# Designing a minibinder for nucleoid-associated protein HOK22_03495

The target is the bacterial nucleoid-associated protein HOK22_03495.

Target sequence: MGLFGQAKDLYKLQKQAKKIKEELKNLHIEADSNGVTITINGEQEVLGVKISDEAMTQGKEELQKNLVAAFNKAIKKAQEVAAERMRGMMGDMGMDLPGLAGGGDQPKA

Starting binder: MSERERRERVDREFRRFMRLVFRRAREAGLLDEEGQEALRDFARWAKAYLLAQGYSPDEVIELFREAAQ

Computed backbone of the complex, before any changes:
Amino acid sequence: MGLFGQAKDLYKLQKQAKKIKEELKNLHIEADSNGVTITINGEQEVLGVKISDEAMTQGKEELQKNLVAAFNKAIKKAQEVAAERMRGMMGDMGMDLPGLAGGGDQPKA
Amino acid sequence: MSERERRERVDREFRRFMRLVFRRAREAGLLDEEGQEALRDFARWAKAYLLAQGYSPDEVIELFREAAQ
């Protein structure tokens, strides 16, 4: 019998989805670009923005550029966290997916 | 492992996973709102993984389309 036994396997997957979603919602992910710091959760809900005094003095166009950069960096981090949780769940079911290559991940023991 | 081997492994394992999930959902009749939400969450998280592995958005769509057959 494989890891996906009969009909209750789907119910288990639904329960795991709810658990993963709650874990992602409770994670805080920060990213910064030149004094602009964005905090989001693992479901990409924005939780806060902080702007340093230095970032405020750089002018409107530079601040806007840094905001976009910080948001995109935060989103990428959140996507990577969600991806790793999905990989872990699939691994628990016997589907061995490779880790996030190119993301700086090291083969670990 | 080469990039080609990594991509082939990801394709194989993800198609296997998604086909199983979609088939079980259809066979079990779990098309209520909670079941649909779980499937959307799985698809969104699967997309995040595939994009992180270097798939383009179009490649992700094609993989999902094939798995839903």

All structures and binding effects here are computed rather than measured, and they may be mistaken.

## The two helices and the target's methionines

What happens with E13D, in the binder's first helix? This substitution is expected to hurt badly. E13 lies against the target's L97, and with aspartate there the model cannot place the binder with confidence. Both residues are acidic, but aspartate is one methylene shorter. The nonpolar stem of glutamate may be what suits the leucine, and shortening it would draw the charge toward a greasy surface. The starting binder remains the working design.

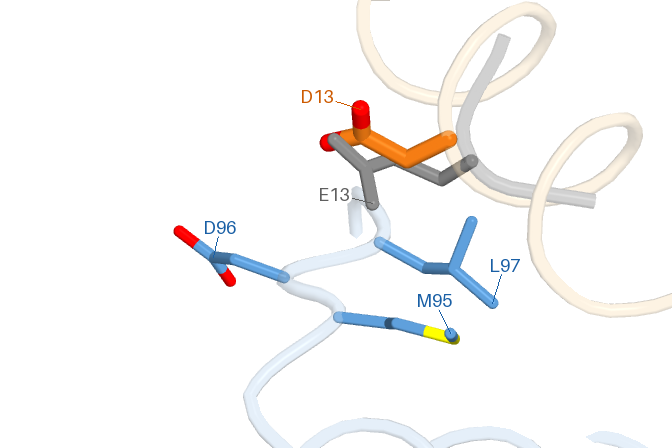
E13D beside target M95, D96 and L97, with the old side chain in gray, the new one in orange and target residues in blue. These views use one predicted model apiece and draw its polar contacts as dashes; some don't hold up in repeat predictions, and the text doesn't count them.

How does E13I + L30I + F42W + A46V fare? By the model, this variant is far less likely to bind. In the working design, binder E13 meets target L97, L30 in the loop between the helices meets target L10, and F42 in helix 2 rests against target L13, A17 and M89. Binder A46 only grazes target M86. The variant has no reliable docked structure. Larger side chains at 42 and 46 might crowd the interface, but no single substitution can be blamed, and all are dropped.

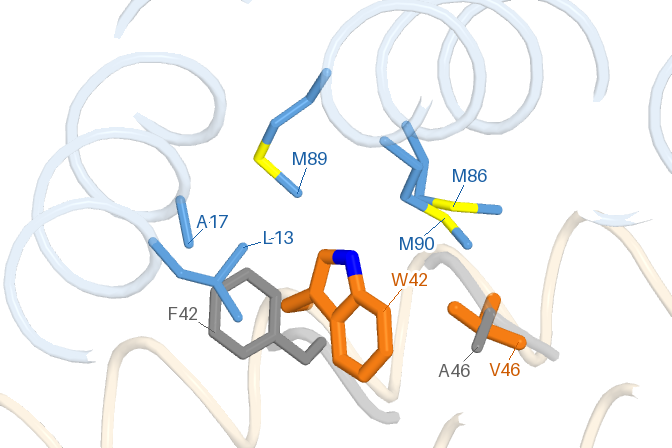
F42W and A46V near target L13, A17, M86, M89 and M90.

What about R24I + F42L + A48L + Q53A? Together these are expected to help. In helix 1, binder R24 lay against target Q6 and L10, whereas I24 meets D9 and L10. In helix 2, binder L42 keeps the phenylalanine's partners, target L13, A17 and M89, and adds M86. Binder L48 touches target Q79, as the alanine did. There are losses too: binder A53 gives up the glutamine's hydrogen bonds to the backbone of target P98 and G99 and just brushes L100, while binder R9 loses its hydrogen bond to the backbone of target D96.

A better nonpolar fit may outweigh those lost bonds, though this step cannot divide the credit. The whole set enters the working design.

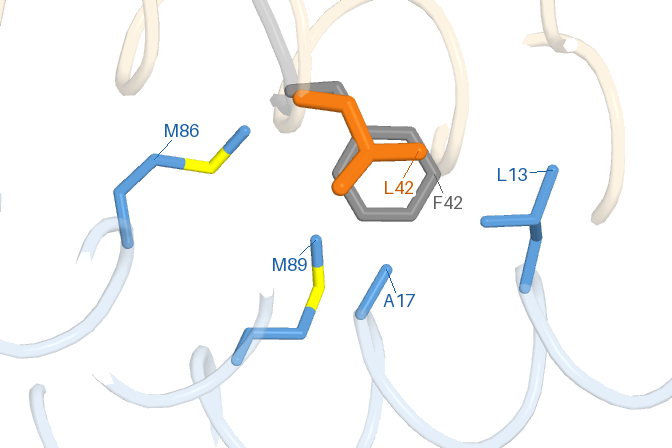
F42L among target L13, A17, M86 and M89.

Can helix 1 take F17M? The substitution leaves the binder much less likely to bind, by the model. Binder F17 sits among target L13, M86, M89, M90, M93 and M95, and with methionine in its place no dependable complex emerges. Methionine sulfurs associate well with aromatic rings, and a broad, rigid ring probably gives these flexible side chains a surface that another flexible chain cannot. F17 stays.

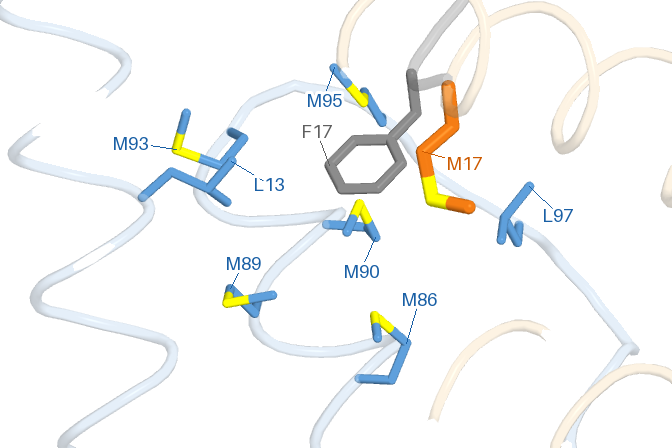
F17M with target L13, M86, M89, M90, M93, M95 and L97.

Where does R16Y + E27T + E34Q + A53Y lead? The combination is expected to hurt a great deal. Beforehand, binder R16 leans on target M95, and the other positions make only glancing contact: binder E27 with target Q6, E34 with target Q14 and K18, and A53 with target L100. Afterward, the binder's placement is uncertain. The variant removes charges and adds bulky rings at once, and the contacts do not reveal which change matters. None is kept.

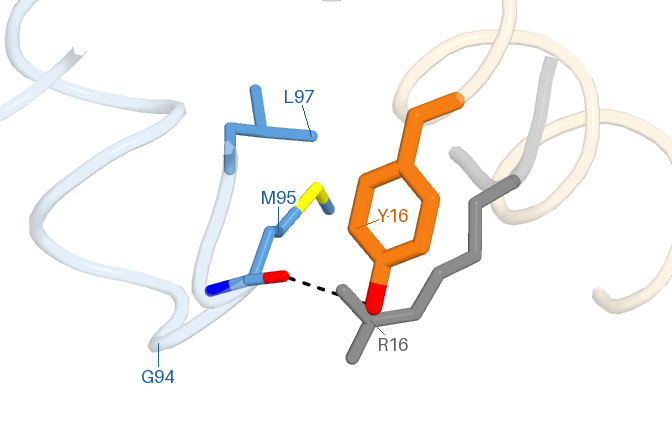
R16Y near target G94, M95 and L97.

## Helix 1 and the binder's loops

What does V10I do, early in helix 1? It makes the binder more likely to bind, by the model. Valine and isoleucine both rest against target P98, in the loop that follows the target's methionine-rich helix. With isoleucine, binder M1 also reaches that proline, and binder R9 regains its hydrogen bond to the backbone of target D96. The extra methylene may seat the proline more snugly and steady the loop around it. I10 joins the working design.

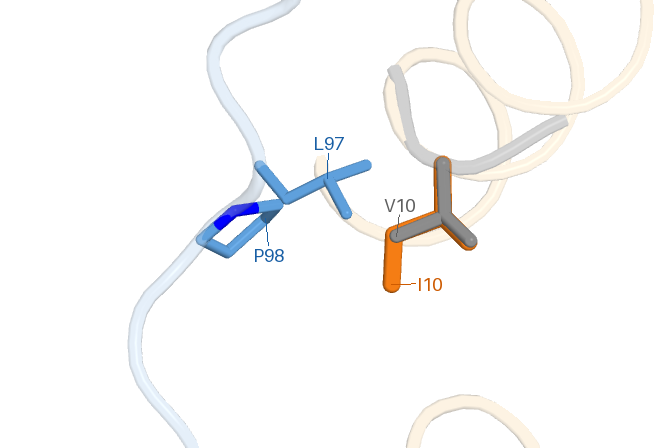
V10I beside target L97 and P98.

How about Y55W, in the loop after helix 2? A large drop in the likelihood of binding is predicted. Neither ring makes lasting contact with the target. Elsewhere, binder R6 gains a hydrogen bond to the backbone of target G99, while binder M1 leaves target P98 and binder D41 no longer nestles against target K21. These shifts do not readily explain so large an effect. The bigger ring might disturb the binder's own packing, and the tyrosine is retained.

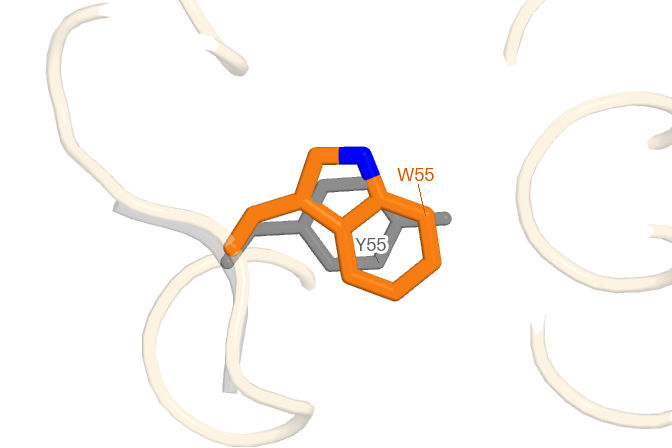
Y55W, with no target residue close enough to be drawn.

What if the binder carries I24Q, late in helix 1? It is about as likely to bind as before, by the model. The isoleucine touches target L10, while the glutamine lies against target D9 and hydrogen-bonds to the backbone of L10. Binder F17 and V21 pick up contact with target L13, and binder R9 loses its backbone hydrogen bond to target D96. Polar and nonpolar contacts seem to trade evenly here, so the working design keeps I24.

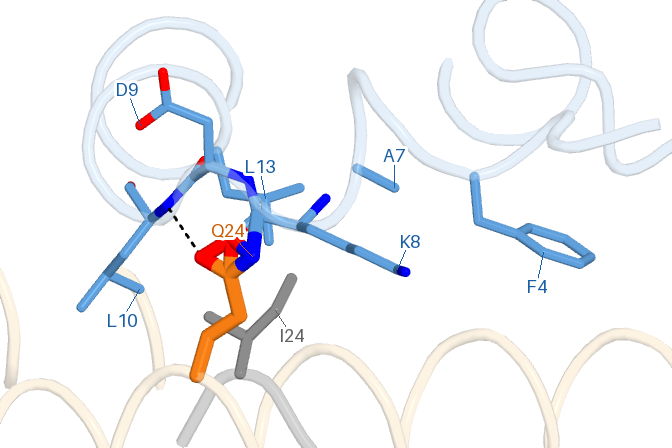
I24Q near target F4, A7, K8, D9, L10 and L13.

What comes of L20F + L31Y + D41Q + Y49P? This set is expected to hurt severely. In the working design, binder L20 and L31 only skim target M95 and L10, respectively. Binder D41 forms a salt bridge with target K21, though it also sits near the like charge of target E43. Binder Y49 lies against target A83, R87, L97 and L100 and hydrogen-bonds to the backbone of P98.

The variant cannot be docked with any certainty. Proline is a natural suspect, since it removes the tyrosine's ring and hydroxyl and tends to break a helix. Glutamine also cannot keep the salt bridge, however, and nothing separates these effects. The set is discarded.

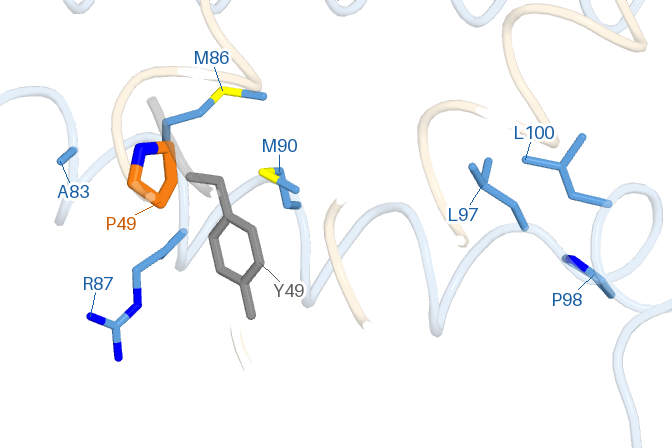
Y49P with target A83, M86, R87, M90, L97, P98 and L100.

Is the answer at position 24 any different with I24W? No real change in binding is expected. The tryptophan exchanges the isoleucine's contact with target L10 for contacts with target L13 and M93, and binder M1 slips off target P98. Isoleucine, glutamine and tryptophan differ widely in size and polarity, yet fare alike, which suggests that this position has room and a choice of partners. I24 stays in place.

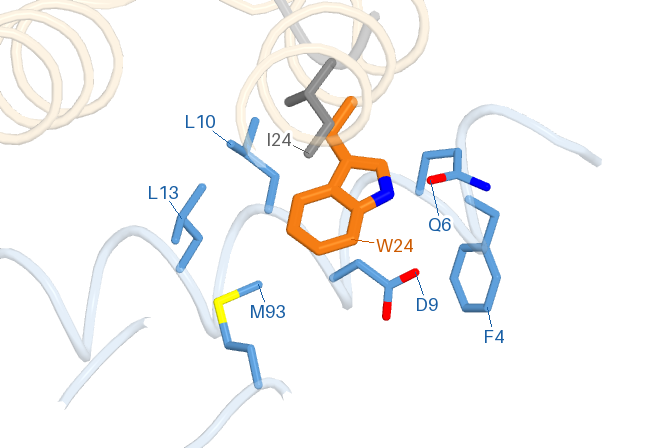
I24W near target F4, Q6, D9, L10, L13 and M93.

What is the effect of D32I, in the loop between the binder's helices? By the model, the binder becomes less likely to bind. The aspartate is in faint contact with target Q14, the isoleucine has no consistent partner, and binder M1 again loses target P98. Those contacts explain little. Aspartate often caps the start of a helix, which isoleucine's side chain cannot do, so the cost may lie within the binder. D32 is kept.

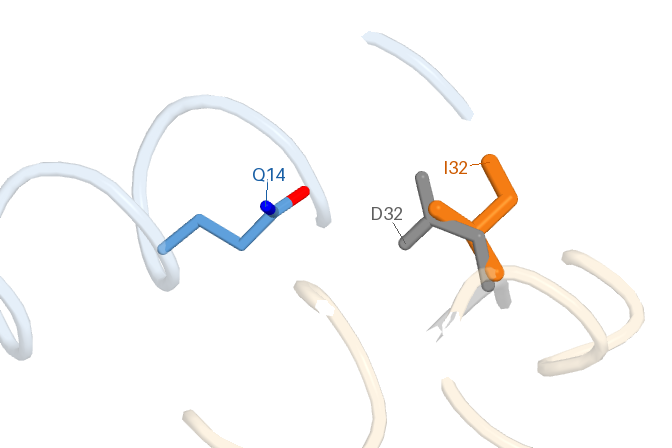
D32I beside target Q14.

## The face toward target L13, Q14 and A17

What happens when L42F restores the starting residue in helix 2? The reversal is expected to hurt considerably. Binder L42 fits against target L13, A17, M86 and M89. Phenylalanine touches all of these and Q16 as well, and binder D41 is no longer close to the like charge of target E43.

Both changes might look favorable, but touching more residues need not mean fitting better. The ring is probably too bulky or too flat for this spot. Tested alone, this substitution also suggests that F42L contributed to the earlier combined gain. The leucine stays.

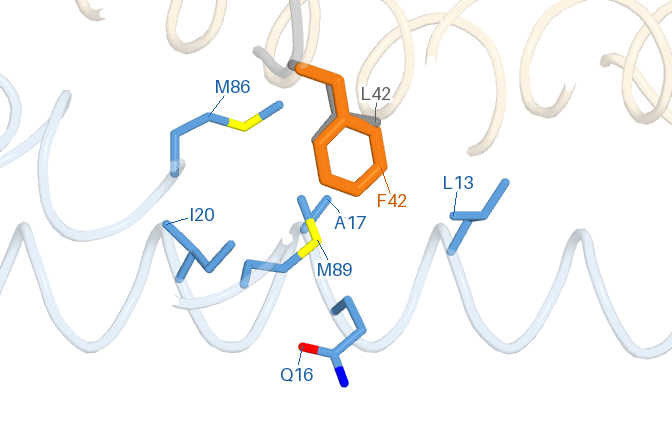
L42F among target L13, Q16, A17, I20, M86 and M89.

Does leucine behave similarly in helix 1, as F17L? Here the model finds the binder far less likely to bind. The phenylalanine is surrounded by target M86, M89, M90, M93 and M95, and the leucine variant yields no trustworthy arrangement. Since methionine also fared badly, being hydrophobic is apparently not enough at position 17. The size and aromatic face of the ring seem to matter, and F17 is retained.

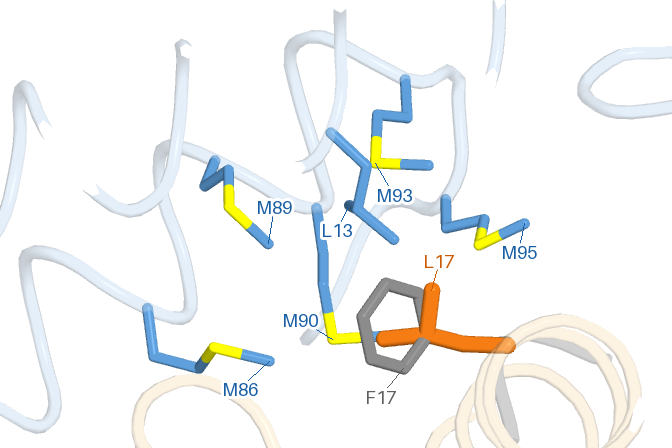
F17L with target L13, M86, M89, M90, M93 and M95.

How does helix 2 respond to A38K? A steep fall in the chance of binding is predicted. Binder A38 sits against target Q14, and with lysine the model finds no convincing way to join the proteins. An alanine in contact implies a close approach with little spare room. Lysine would add both length and positive charge near target K15 and K18, so crowding, repulsion or both could be responsible. The working design keeps A38.

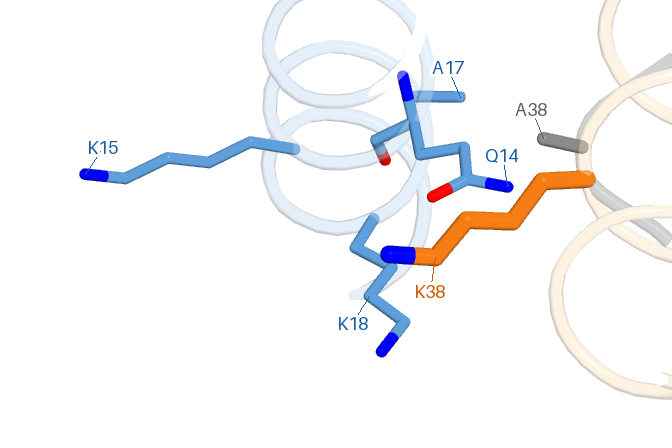
A38K near target Q14, K15, A17 and K18.

## Around the turn into helix 2

What does E34Q do on its own? It is expected neither to help nor to hurt appreciably. Binder E34 forms a salt bridge with target K18, which the neutral glutamine only brushes. Meanwhile, binder R9 gains a salt bridge with target D96, and binder M1 loses target P98. The bridge to K18 appears dispensable, perhaps because it is exposed to water or offset by the new one. This also makes E34Q an unlikely sole cause of the earlier loss in combination. E34 remains.

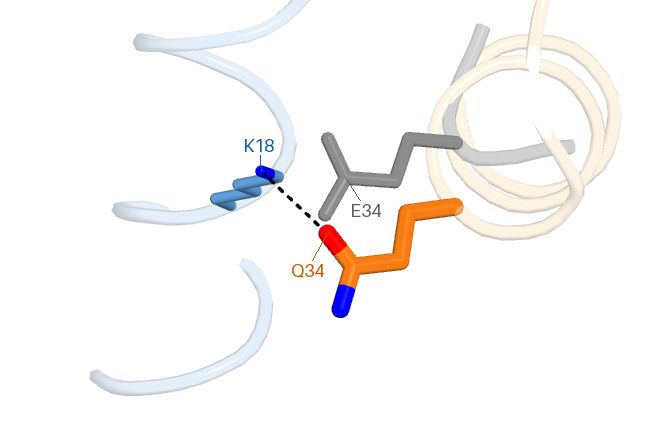
E34Q beside target K18.

And what of L30E, in the binder's connecting loop? The binder is more likely to bind, by the model. Although L30 touched target L10 in the starting design, it has no persistent partner in the working design, and neither does the glutamate. The only new contact is between binder V21 and target L13, which also appeared with I24Q without a gain, so the contacts do not settle the reason. A charged residue may simply suit a loop position facing water better than leucine does. E30 is carried forward.

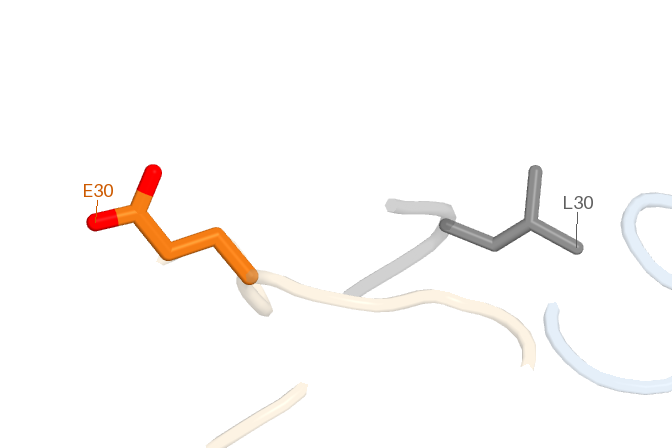
L30E, with no target residue near enough to be drawn.

## What this target wants from a binder

The best design overall carries V10I + R24I + L30E + F42L + A48L + Q53A. By the model, it is far more likely to bind than the starting binder, and its interface is predicted with confidence.

Final binder: MSERERRERIDREFRRFMRLVFRIAREAGELDEEGQEALRDLARWAKLYLLAAGYSPDEVIELFREAAQ

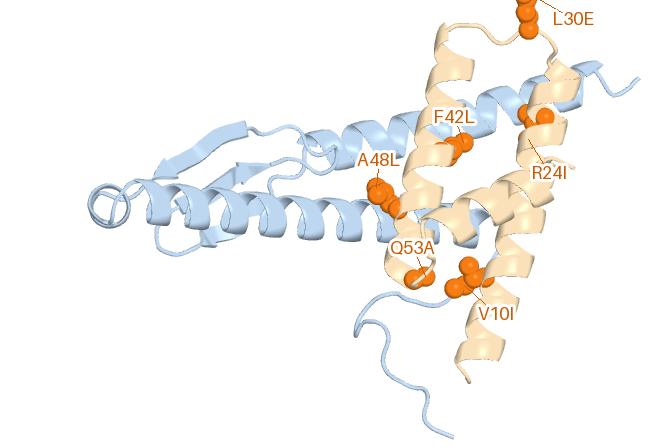
The whole final complex, with the target in pale blue, the binder in pale orange and side chains that differ from the start as orange spheres.

The predictions favor a nonpolar center with carefully matched shapes. On the binder, that means phenylalanine at 17 among the target's methionines, leucine at 42 against target L13, A17, M86 and M89, and a small alanine at 38 against target Q14. Along the target's loop, they favor isoleucine at binder position 10 against P98, and the longer glutamate over aspartate at 13 against L97.

Other binder residues carry the modelled interface, though none was changed alone. F14 meets target M90 and L97, W45 spans target A17, I20, K21, L24 and M86, and Y49 links target A83 and R87 to the loop around P98. Binder E37 and D41 pair with target K21, and binder R44 with target E43. Binder position 24 is more forgiving, and the charge at 34 seems optional.

The predictions argue against methionine or leucine at binder position 17, an aromatic ring at 42 and lysine at 38, and proline at 49 is suspect. Binder positions with little or no target contact matter too: the model prefers glutamate to leucine at 30, aspartate to isoleucine at 32, and tyrosine to tryptophan at 55.